The target is a bacterial addiction module antitoxin: MGEQSLLSCDIVLTPSFKRCIKKLIRRFSSVKKDVKSAIEFLTENPKLGVLIPGSAGVRKLRVKNSDLKRGKSGGYRCIYFFEEEINRIFMLLIYAKSDREDVNLKEIQILLEECNKESENDFGGS

The starting binder is an antibody Fv: VH: QVQLVQSGAEVKKPGASVKVSCKAFGYLTDLLFIHWVRQAPGQGLEWVGWISMRFGNTRYAQKFQGRVTMTRDTSISTAYMELSRLRSDDTAVYYCARGNFMSGDILDSWGQGTMVTVSS VL: DIQMTQSPSSVSASVGDRVTIACQASQYISNNLNWYQQRPGKAPQLLIYKAGRLRSGVPSRFSGSGSGTDFTLTINSLQPEDFATYYCQQRQGSDLTFGGGTKLEIK

In silico complex, binder last:
Amino acid sequence: MGEQSLLSCDIVLTPSFKRCIKKLIRRFSSVKKDVKSAIEFLTENPKLGVLIPGSAGVRKLRVKNSDLKRGKSGGYRCIYFFEEEINRIFMLLIYAKSDREDVNLKEIQILLEECNKESENDFGGS
Amino acid sequence: QVQLVQSGAEVKKPGASVKVSCKAFGYLTDLLFIHWVRQAPGQGLEWVGWISMRFGNTRYAQKFQGRVTMTRDTSISTAYMELSRLRSDDTAVYYCARGNFMSGDILDSWGQGTMVTVSS
Amino acid sequence: DIQMTQSPSSVSASVGDRVTIACQASQYISNNLNWYQQRPGKAPQLLIYKAGRLRSGVPSRFSGSGSGTDFTLTINSLQPEDFATYYCQQRQGSDLTFGGGTKLEIK
């Protein structure tokens, strides 16, 4: 009867996502701040990113790059998976639009498989 | 949403084997962890093991090691649990359950259960 | 092997009551503790994960707390649909284990 969604959204930064941030920070010193702000919006609006067709729940979010000059568009693209049943977001990938236009389904599958594979190694690694 | 549909009830004699199926419907079915959990009449839940749908590797509870085999067929999104050398205390409802993405240890969707009766 | 002990094994309560169910692990499990609700004749359903996070759609009258070895499930303002058996489950070790269950009955 009184069904309510009161879960706070849980955010998982995947190893691939962290590697991407490490690379981007060399060029864009504010990338961590810009991503932190985007994640804060995502925790309140987990479906904010556009669903990538054929990806089975993976979304793309445009993130402002505060290190870009005014009038230059692009910013970052964050690729994430929203696991609705337990209100959890996996940040899979980030790139600057100047570096690449889009992400393909094969790459998305690989990113998801990497996360899943690490879970299967529960007695000696993660 | 992911839904899990299991095969029908089975009646077996002691010493026989039973094979229960669990078909997954929904998204990411080839990346699921499928757990098997049983419940004897009037008793609590008992974890049997899991299988990775993507990679086919398994983990069995020590109690069932040597008697249980878990397999899958990714082309039809179906997991199987086979229990051999059945005894009367194997009488239970056998559930399959989906482990959550990545960690695989949060059972966020369950099948309807399959009653297996081992007549003594 | 990590043993999970639930208490009480059963509890009788009235609609509107506050109910607390305990779960104790034999070893440190951090917050790797989940709660399930099983209504009579039905499959279990996930209620709470990671000790205190509610599954999507679970009413706010349910809450979970604890870390380490001692965990609780609390139901505030008990409703008729809450009469069920509740199980805790851990996976800090190699195997998943469930508590023995707590049956919640209407009085």

The site combines a helical stretch of the target from Gln109 to Glu120, strand residues including Phe81, Glu83, Arg88 and Phe90, and a loop carrying Glu85 and Ile86. Numbering is sequential along each chain; binder residues are marked VH or VL, and unmarked residues belong to the target. Every structure here is a model, and every effect on binding is computed from those models rather than measured.

## VH L31R

A quick check on VH L31R: predicted gain, loss or wash? A loss.

In CDR-H1, VH Leu31 rests against Leu112 and makes a backbone hydrogen bond to Asn116. The mutant cannot be placed reliably on the target, so its contacts are unknown. A long, charged arginine probably makes a poor neighbour for nonpolar Leu112. The starting binder remains the working design.

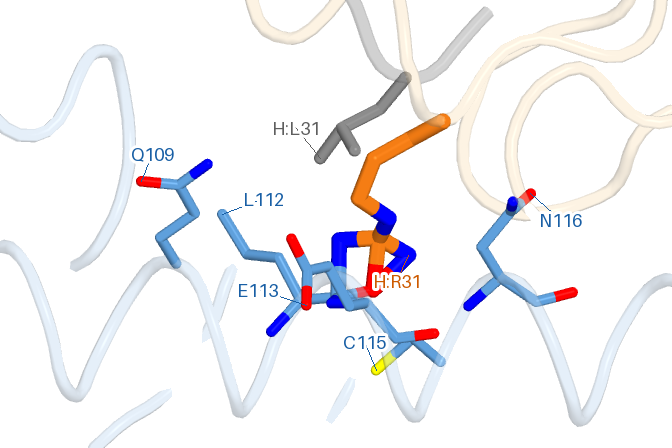
VH L31R near Leu112 and Asn116, with the old side chain gray, the new one orange and target residues blue. These views use one predicted model apiece and draw its polar contacts as dashes; the text counts only contacts that most of the models share.

## VH F33H

If we introduce VH F33H, does predicted binding go down? Yes, it drops.

VH Phe33 lies against Ser119 and Glu120, and the mutant yields no dependable binding geometry. Histidine keeps a ring, but a smaller, more polar one that may cover the helix less well. Phenylalanine stays.

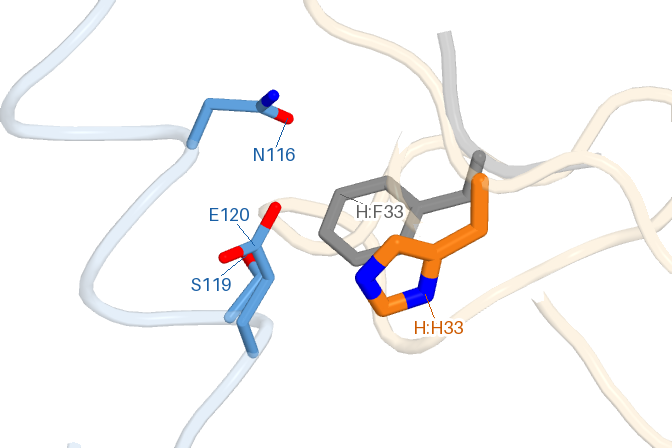
VH F33H laid onto the earlier design's pose, beside Asn116, Ser119 and Glu120.

## VL Y49D and L54Y

Were a mutant with VL Y49D and L54Y built, would it bind better than the working design? Probably not; it is predicted to fall short.

The framework residue VL Tyr49 leans on Ile86 and hydrogen-bonds to its backbone, while VL Leu54 only grazes Leu7. The mutant's placement is uncertain. A short, charged aspartate seems unlikely to replace tyrosine's packing, though either substitution could be responsible. Neither is kept.

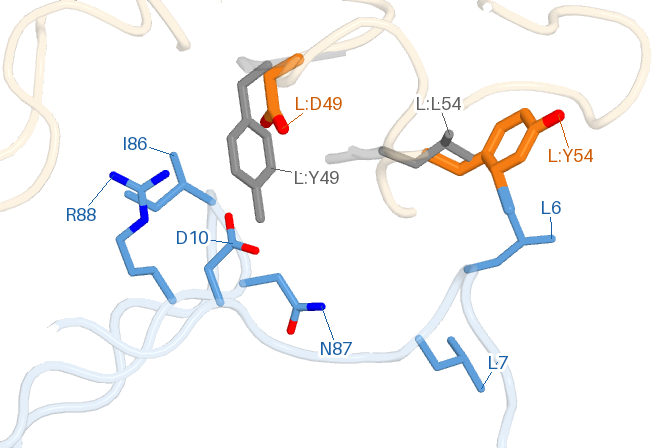
VL Y49D and L54Y, with Leu7, Asp10 and Ile86.

## VH L28K and F55L

Which way do VH L28K and F55L shift predicted affinity? Downward.

VH Leu28 contacts Phe81, and VH Phe55 lies along Lys117 and Glu120. Lysine's charge may be unwelcome beside Phe81, but with two changes and no trustworthy model of the complex, that remains a guess. Both are dropped.

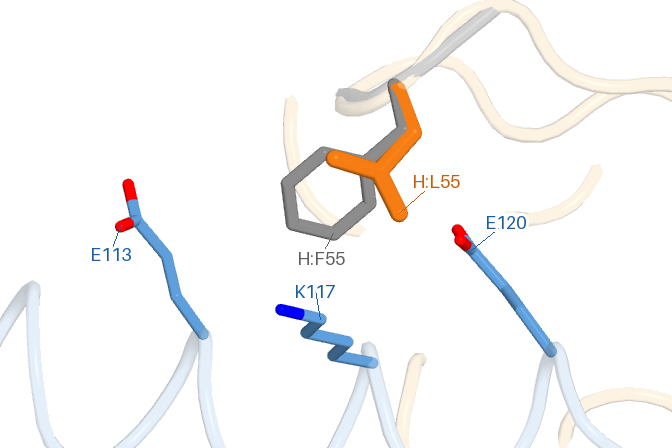
VH F55L laid onto the earlier design's pose, near Glu113, Lys117 and Glu120.

## VH G104E and VL R91S

Is VH G104E with VL R91S a gain, a loss or a wash? The prediction is a loss.

VH Gly104 has no lasting target contact, VL Arg91 just brushes Asp122, and the mutant has no convincing orientation, so contacts do not explain the result. CDR-H3 may need glycine's small size or flexibility. The working design is unchanged.

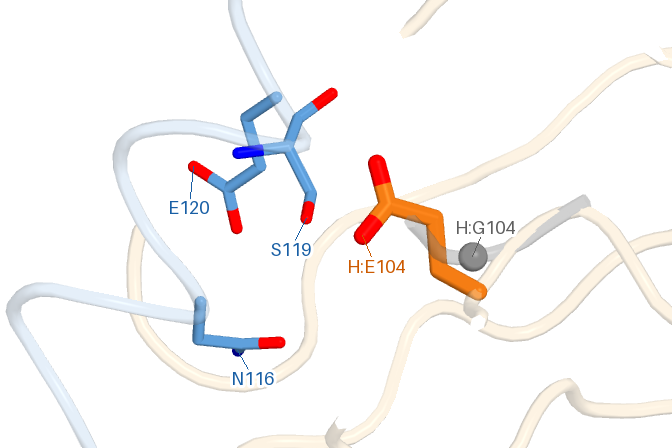
VH G104E laid onto the earlier design's pose, with Asn116, Ser119 and Glu120.

## VH D108V

Does introducing VH D108V lower predicted binding? No, it goes up.

VH Asp108, in CDR-H3, holds a negative charge close to Glu83 and Glu85. Valine only skims Ile86, and VH Ile106 loses its packing against that residue, so the benefit probably comes from removing repulsion. This mutant becomes the working design.

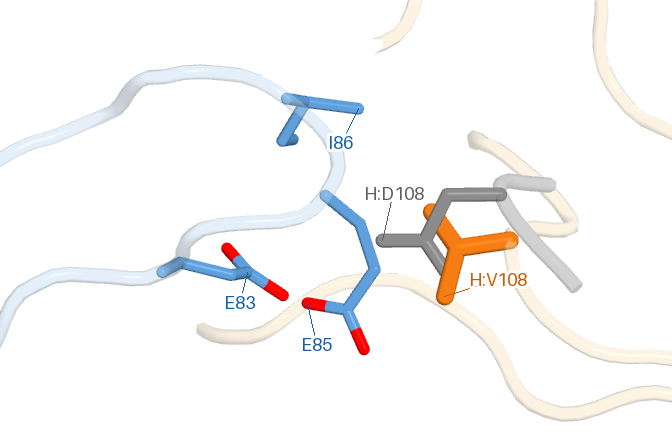
VH D108V beside Glu83, Glu85 and Ile86.

## VH L28I

Would a VH L28I mutant outdo the working design? Probably not; they are predicted to be about even.

VH Leu28 now reaches both Phe81 and Leu112, whereas isoleucine keeps only Phe81. Nearby, VH Tyr27 trades Phe81 for Gly54, and VH Phe101 adds contact with Asn116. Either aliphatic side chain appears to suit this patch, and leucine is retained.

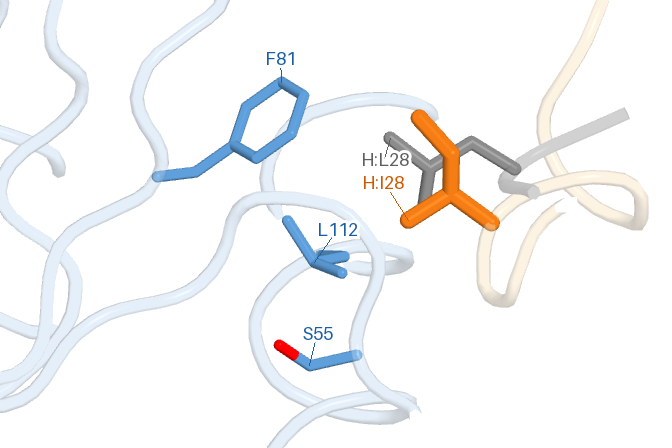
VH L28I with Ser55, Phe81 and Leu112.

## VL R53G

In which direction does VL R53G move predicted affinity? Neither; it stays about level.

Glycine gives up the salt bridge from VL Arg53 to Asp10. Elsewhere, VH Tyr27 leaves Phe81 for Gly54, Ser55 and the backbone of Leu105. The bridge may be worth little, or these contacts may offset its loss. The substitution is not carried forward.

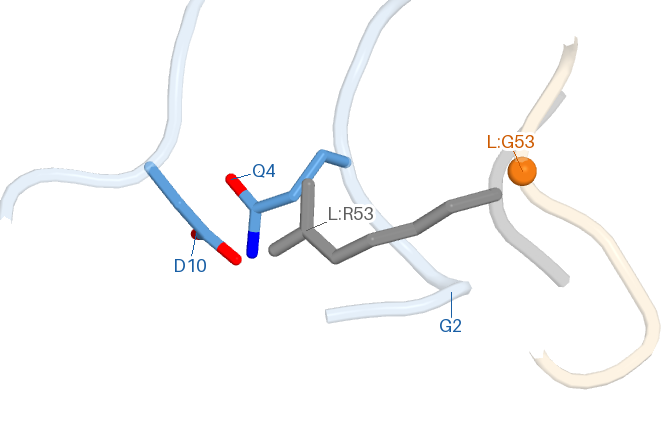
VL R53G near Gly2, Gln4 and Asp10.

## VH I106F and VL R91N

Gain, loss or wash for VH I106F with VL R91N? A predicted wash.

VH Phe106 settles against Ile86, which isoleucine hardly reaches, and VL position 91 makes no stable contact before or after. Other contacts appear, including a salt bridge from VL Lys50 to Asp10, but VH Asn100 loses its packing on Ile86. The new ring may largely exchange one contact for another. The working design stands.

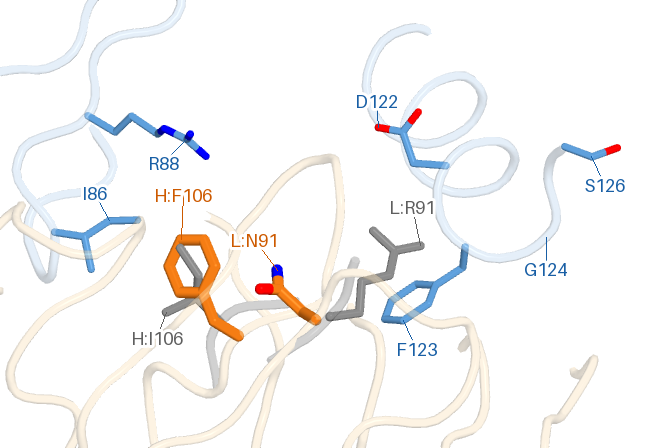
VH I106F and VL R91N, with Ile86, Arg88, Asp122 and Phe123.

## VH N100A and M102T

If we make VH N100A and M102T, does modelled binding fall? No, it rises.

VH Ala100 keeps only a light touch on Ile86, where asparagine packs. VH Thr102 preserves methionine's contacts with Phe90 and Cys115 but loses those with Ser119. Meanwhile, Arg88 gains hydrogen bonds to VH Ser103 and the backbone of VH Phe101. Smaller side chains may let CDR-H3 sit better against the strands, though neither substitution can be credited alone. Both enter the working design.

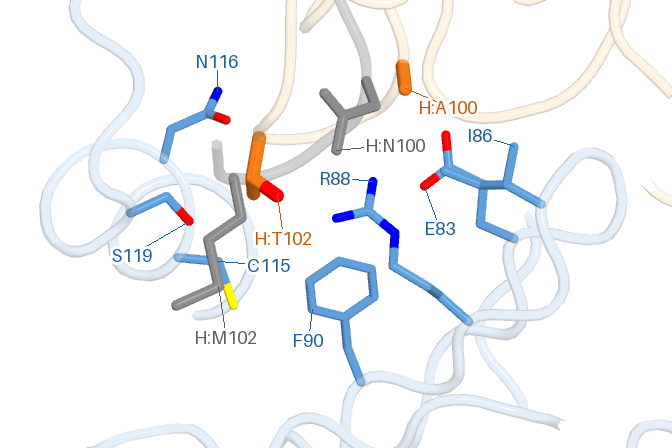
VH N100A and M102T among Ile86, Arg88, Phe90, Cys115 and Ser119.

## VH F55S

Suppose VH F55S were built: would it beat the working design? Most likely yes, by prediction.

In the working design, VH Phe55 no longer holds a steady contact, whereas serine hydrogen-bonds to Glu120. VH Leu31 gains packing on Glu113 and a backbone hydrogen bond to Asn116. Against that, VH Arg54 loses its salt bridge to Glu113, and VH Asp30 comes near that like charge. Trading an idle ring for a bonded hydroxyl seems worth the cost, and serine is carried forward.

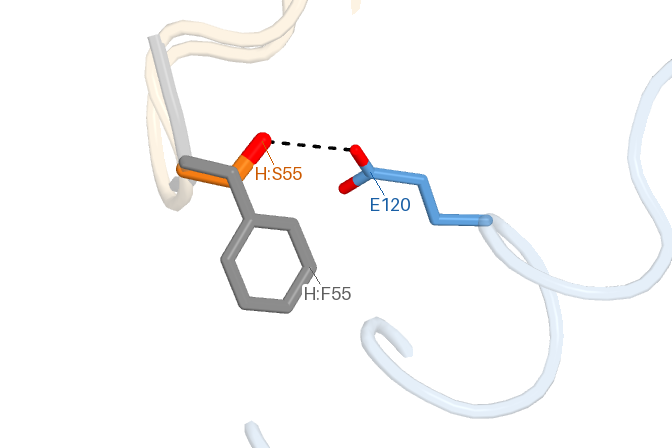
VH F55S beside Glu120, with the previous binder laid onto the new pose.

## VH T102R and D105G

Where do VH T102R and D105G send predicted affinity? Down.

VH Arg102 keeps Phe90 and adds a salt bridge to Glu118 and backbone hydrogen bonds, but gives up threonine's packing on Cys115 and Ser119. VH position 105 grazes Phe123 either way. CDR-H1 also loses a hydrogen bond to Gln109 and packing on Asn116. Arginine may fit this spot poorly, although glycine could also loosen the loop. Neither is adopted.

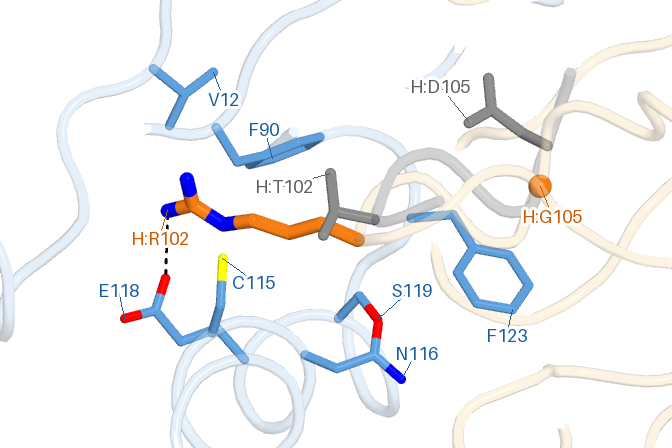
VH T102R and D105G, with Phe90, Cys115, Glu118 and Phe123.

## VL R55Y and S56H

Do VL R55Y and S56H amount to a gain, a loss or a wash? The computed answer is a wash.

Both positions stay against Glu85. VL Tyr55 adds a hydrogen bond to it, while VL His56 reaches Glu84 but loses serine's backbone bond to Glu85. Among other shifts, the VH Arg98 salt bridge to Glu83 disappears. Gains and losses plausibly cancel, and the pair is left out.

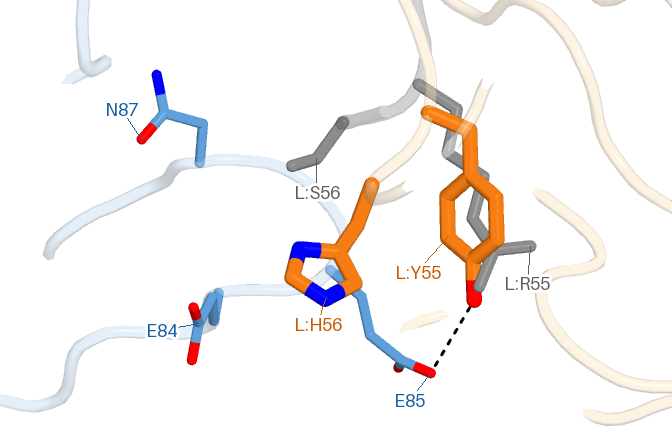
VL R55Y and S56H beside Glu84, Glu85 and Asn87.

## VH F33K and G104W

With VH F33K and G104W, does predicted binding go down? Yes, steeply.

VH Lys33 hydrogen-bonds to Asn116 in place of phenylalanine's packing on Glu120 and Phe123. VH Trp104 presses against Ser119 and Glu120, whereas glycine merely skims Phe123. The binder shifts, and despite some new hydrogen bonds, VH Leu31 loses Leu112 and VH Tyr27 loses its bond to Glu85. Lost aromatic packing, added bulk or both may be responsible. Both substitutions are discarded.

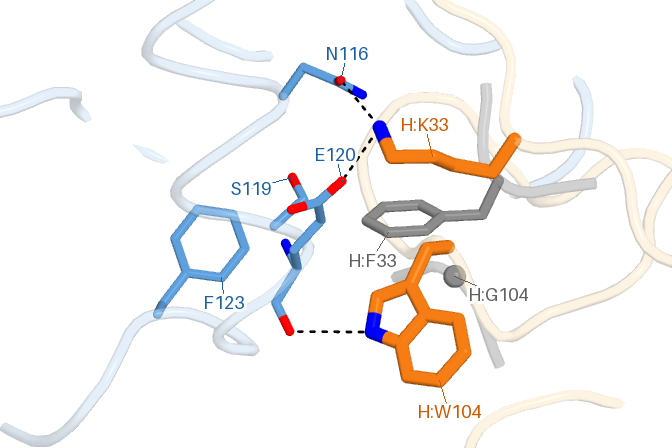
VH F33K and G104W, with Asn116, Ser119, Glu120 and Phe123.

## What the predictions favor

The best design overall carries VH F55S, N100A, M102T and D108V, and is predicted to bind far better than the start: VH: QVQLVQSGAEVKKPGASVKVSCKAFGYLTDLLFIHWVRQAPGQGLEWVGWISMRSGNTRYAQKFQGRVTMTRDTSISTAYMELSRLRSDDTAVYYCARGAFTSGDILVSWGQGTMVTVSS VL: DIQMTQSPSSVSASVGDRVTIACQASQYISNNLNWYQQRPGKAPQLLIYKAGRLRSGVPSRFSGSGSGTDFTLTINSLQPEDFATYYCQQRQGSDLTFGGGTKLEIK

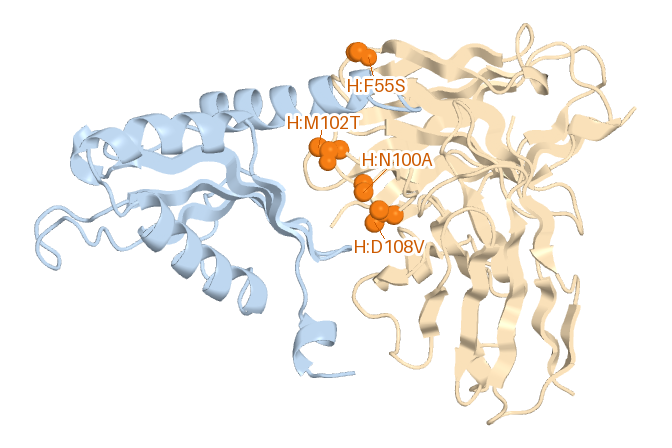
The final complex, with the target pale blue, the binder pale orange and side chains that differ from the start as orange spheres.

The predictions favor a nonpolar centre. VH Phe101, never varied here, meets Phe81, Phe90, Leu112 and Cys115. Around it, the models prefer leucine at VH 31, leucine or isoleucine at VH 28, phenylalanine at VH 33, and probably tyrosine at VL 49 against Ile86.

The target's acidic residues are best met by hydrogen-bond donors or positive charge, such as VH Ser55 at Glu120 and VH Arg98 at Glu83 and Glu85, with neutral valine preferred to aspartate at VH 108. CDR-H3 fares best with compact residues: alanine and threonine together at VH 100 and 102, and glycine retained at VH 104.

The models argue against charge on the nonpolar patch and an acid beside Glu83 and Glu85. On the weaker evidence of paired substitutions, they also discourage arginine at VH 102 and a bulky or charged side chain at VH 104.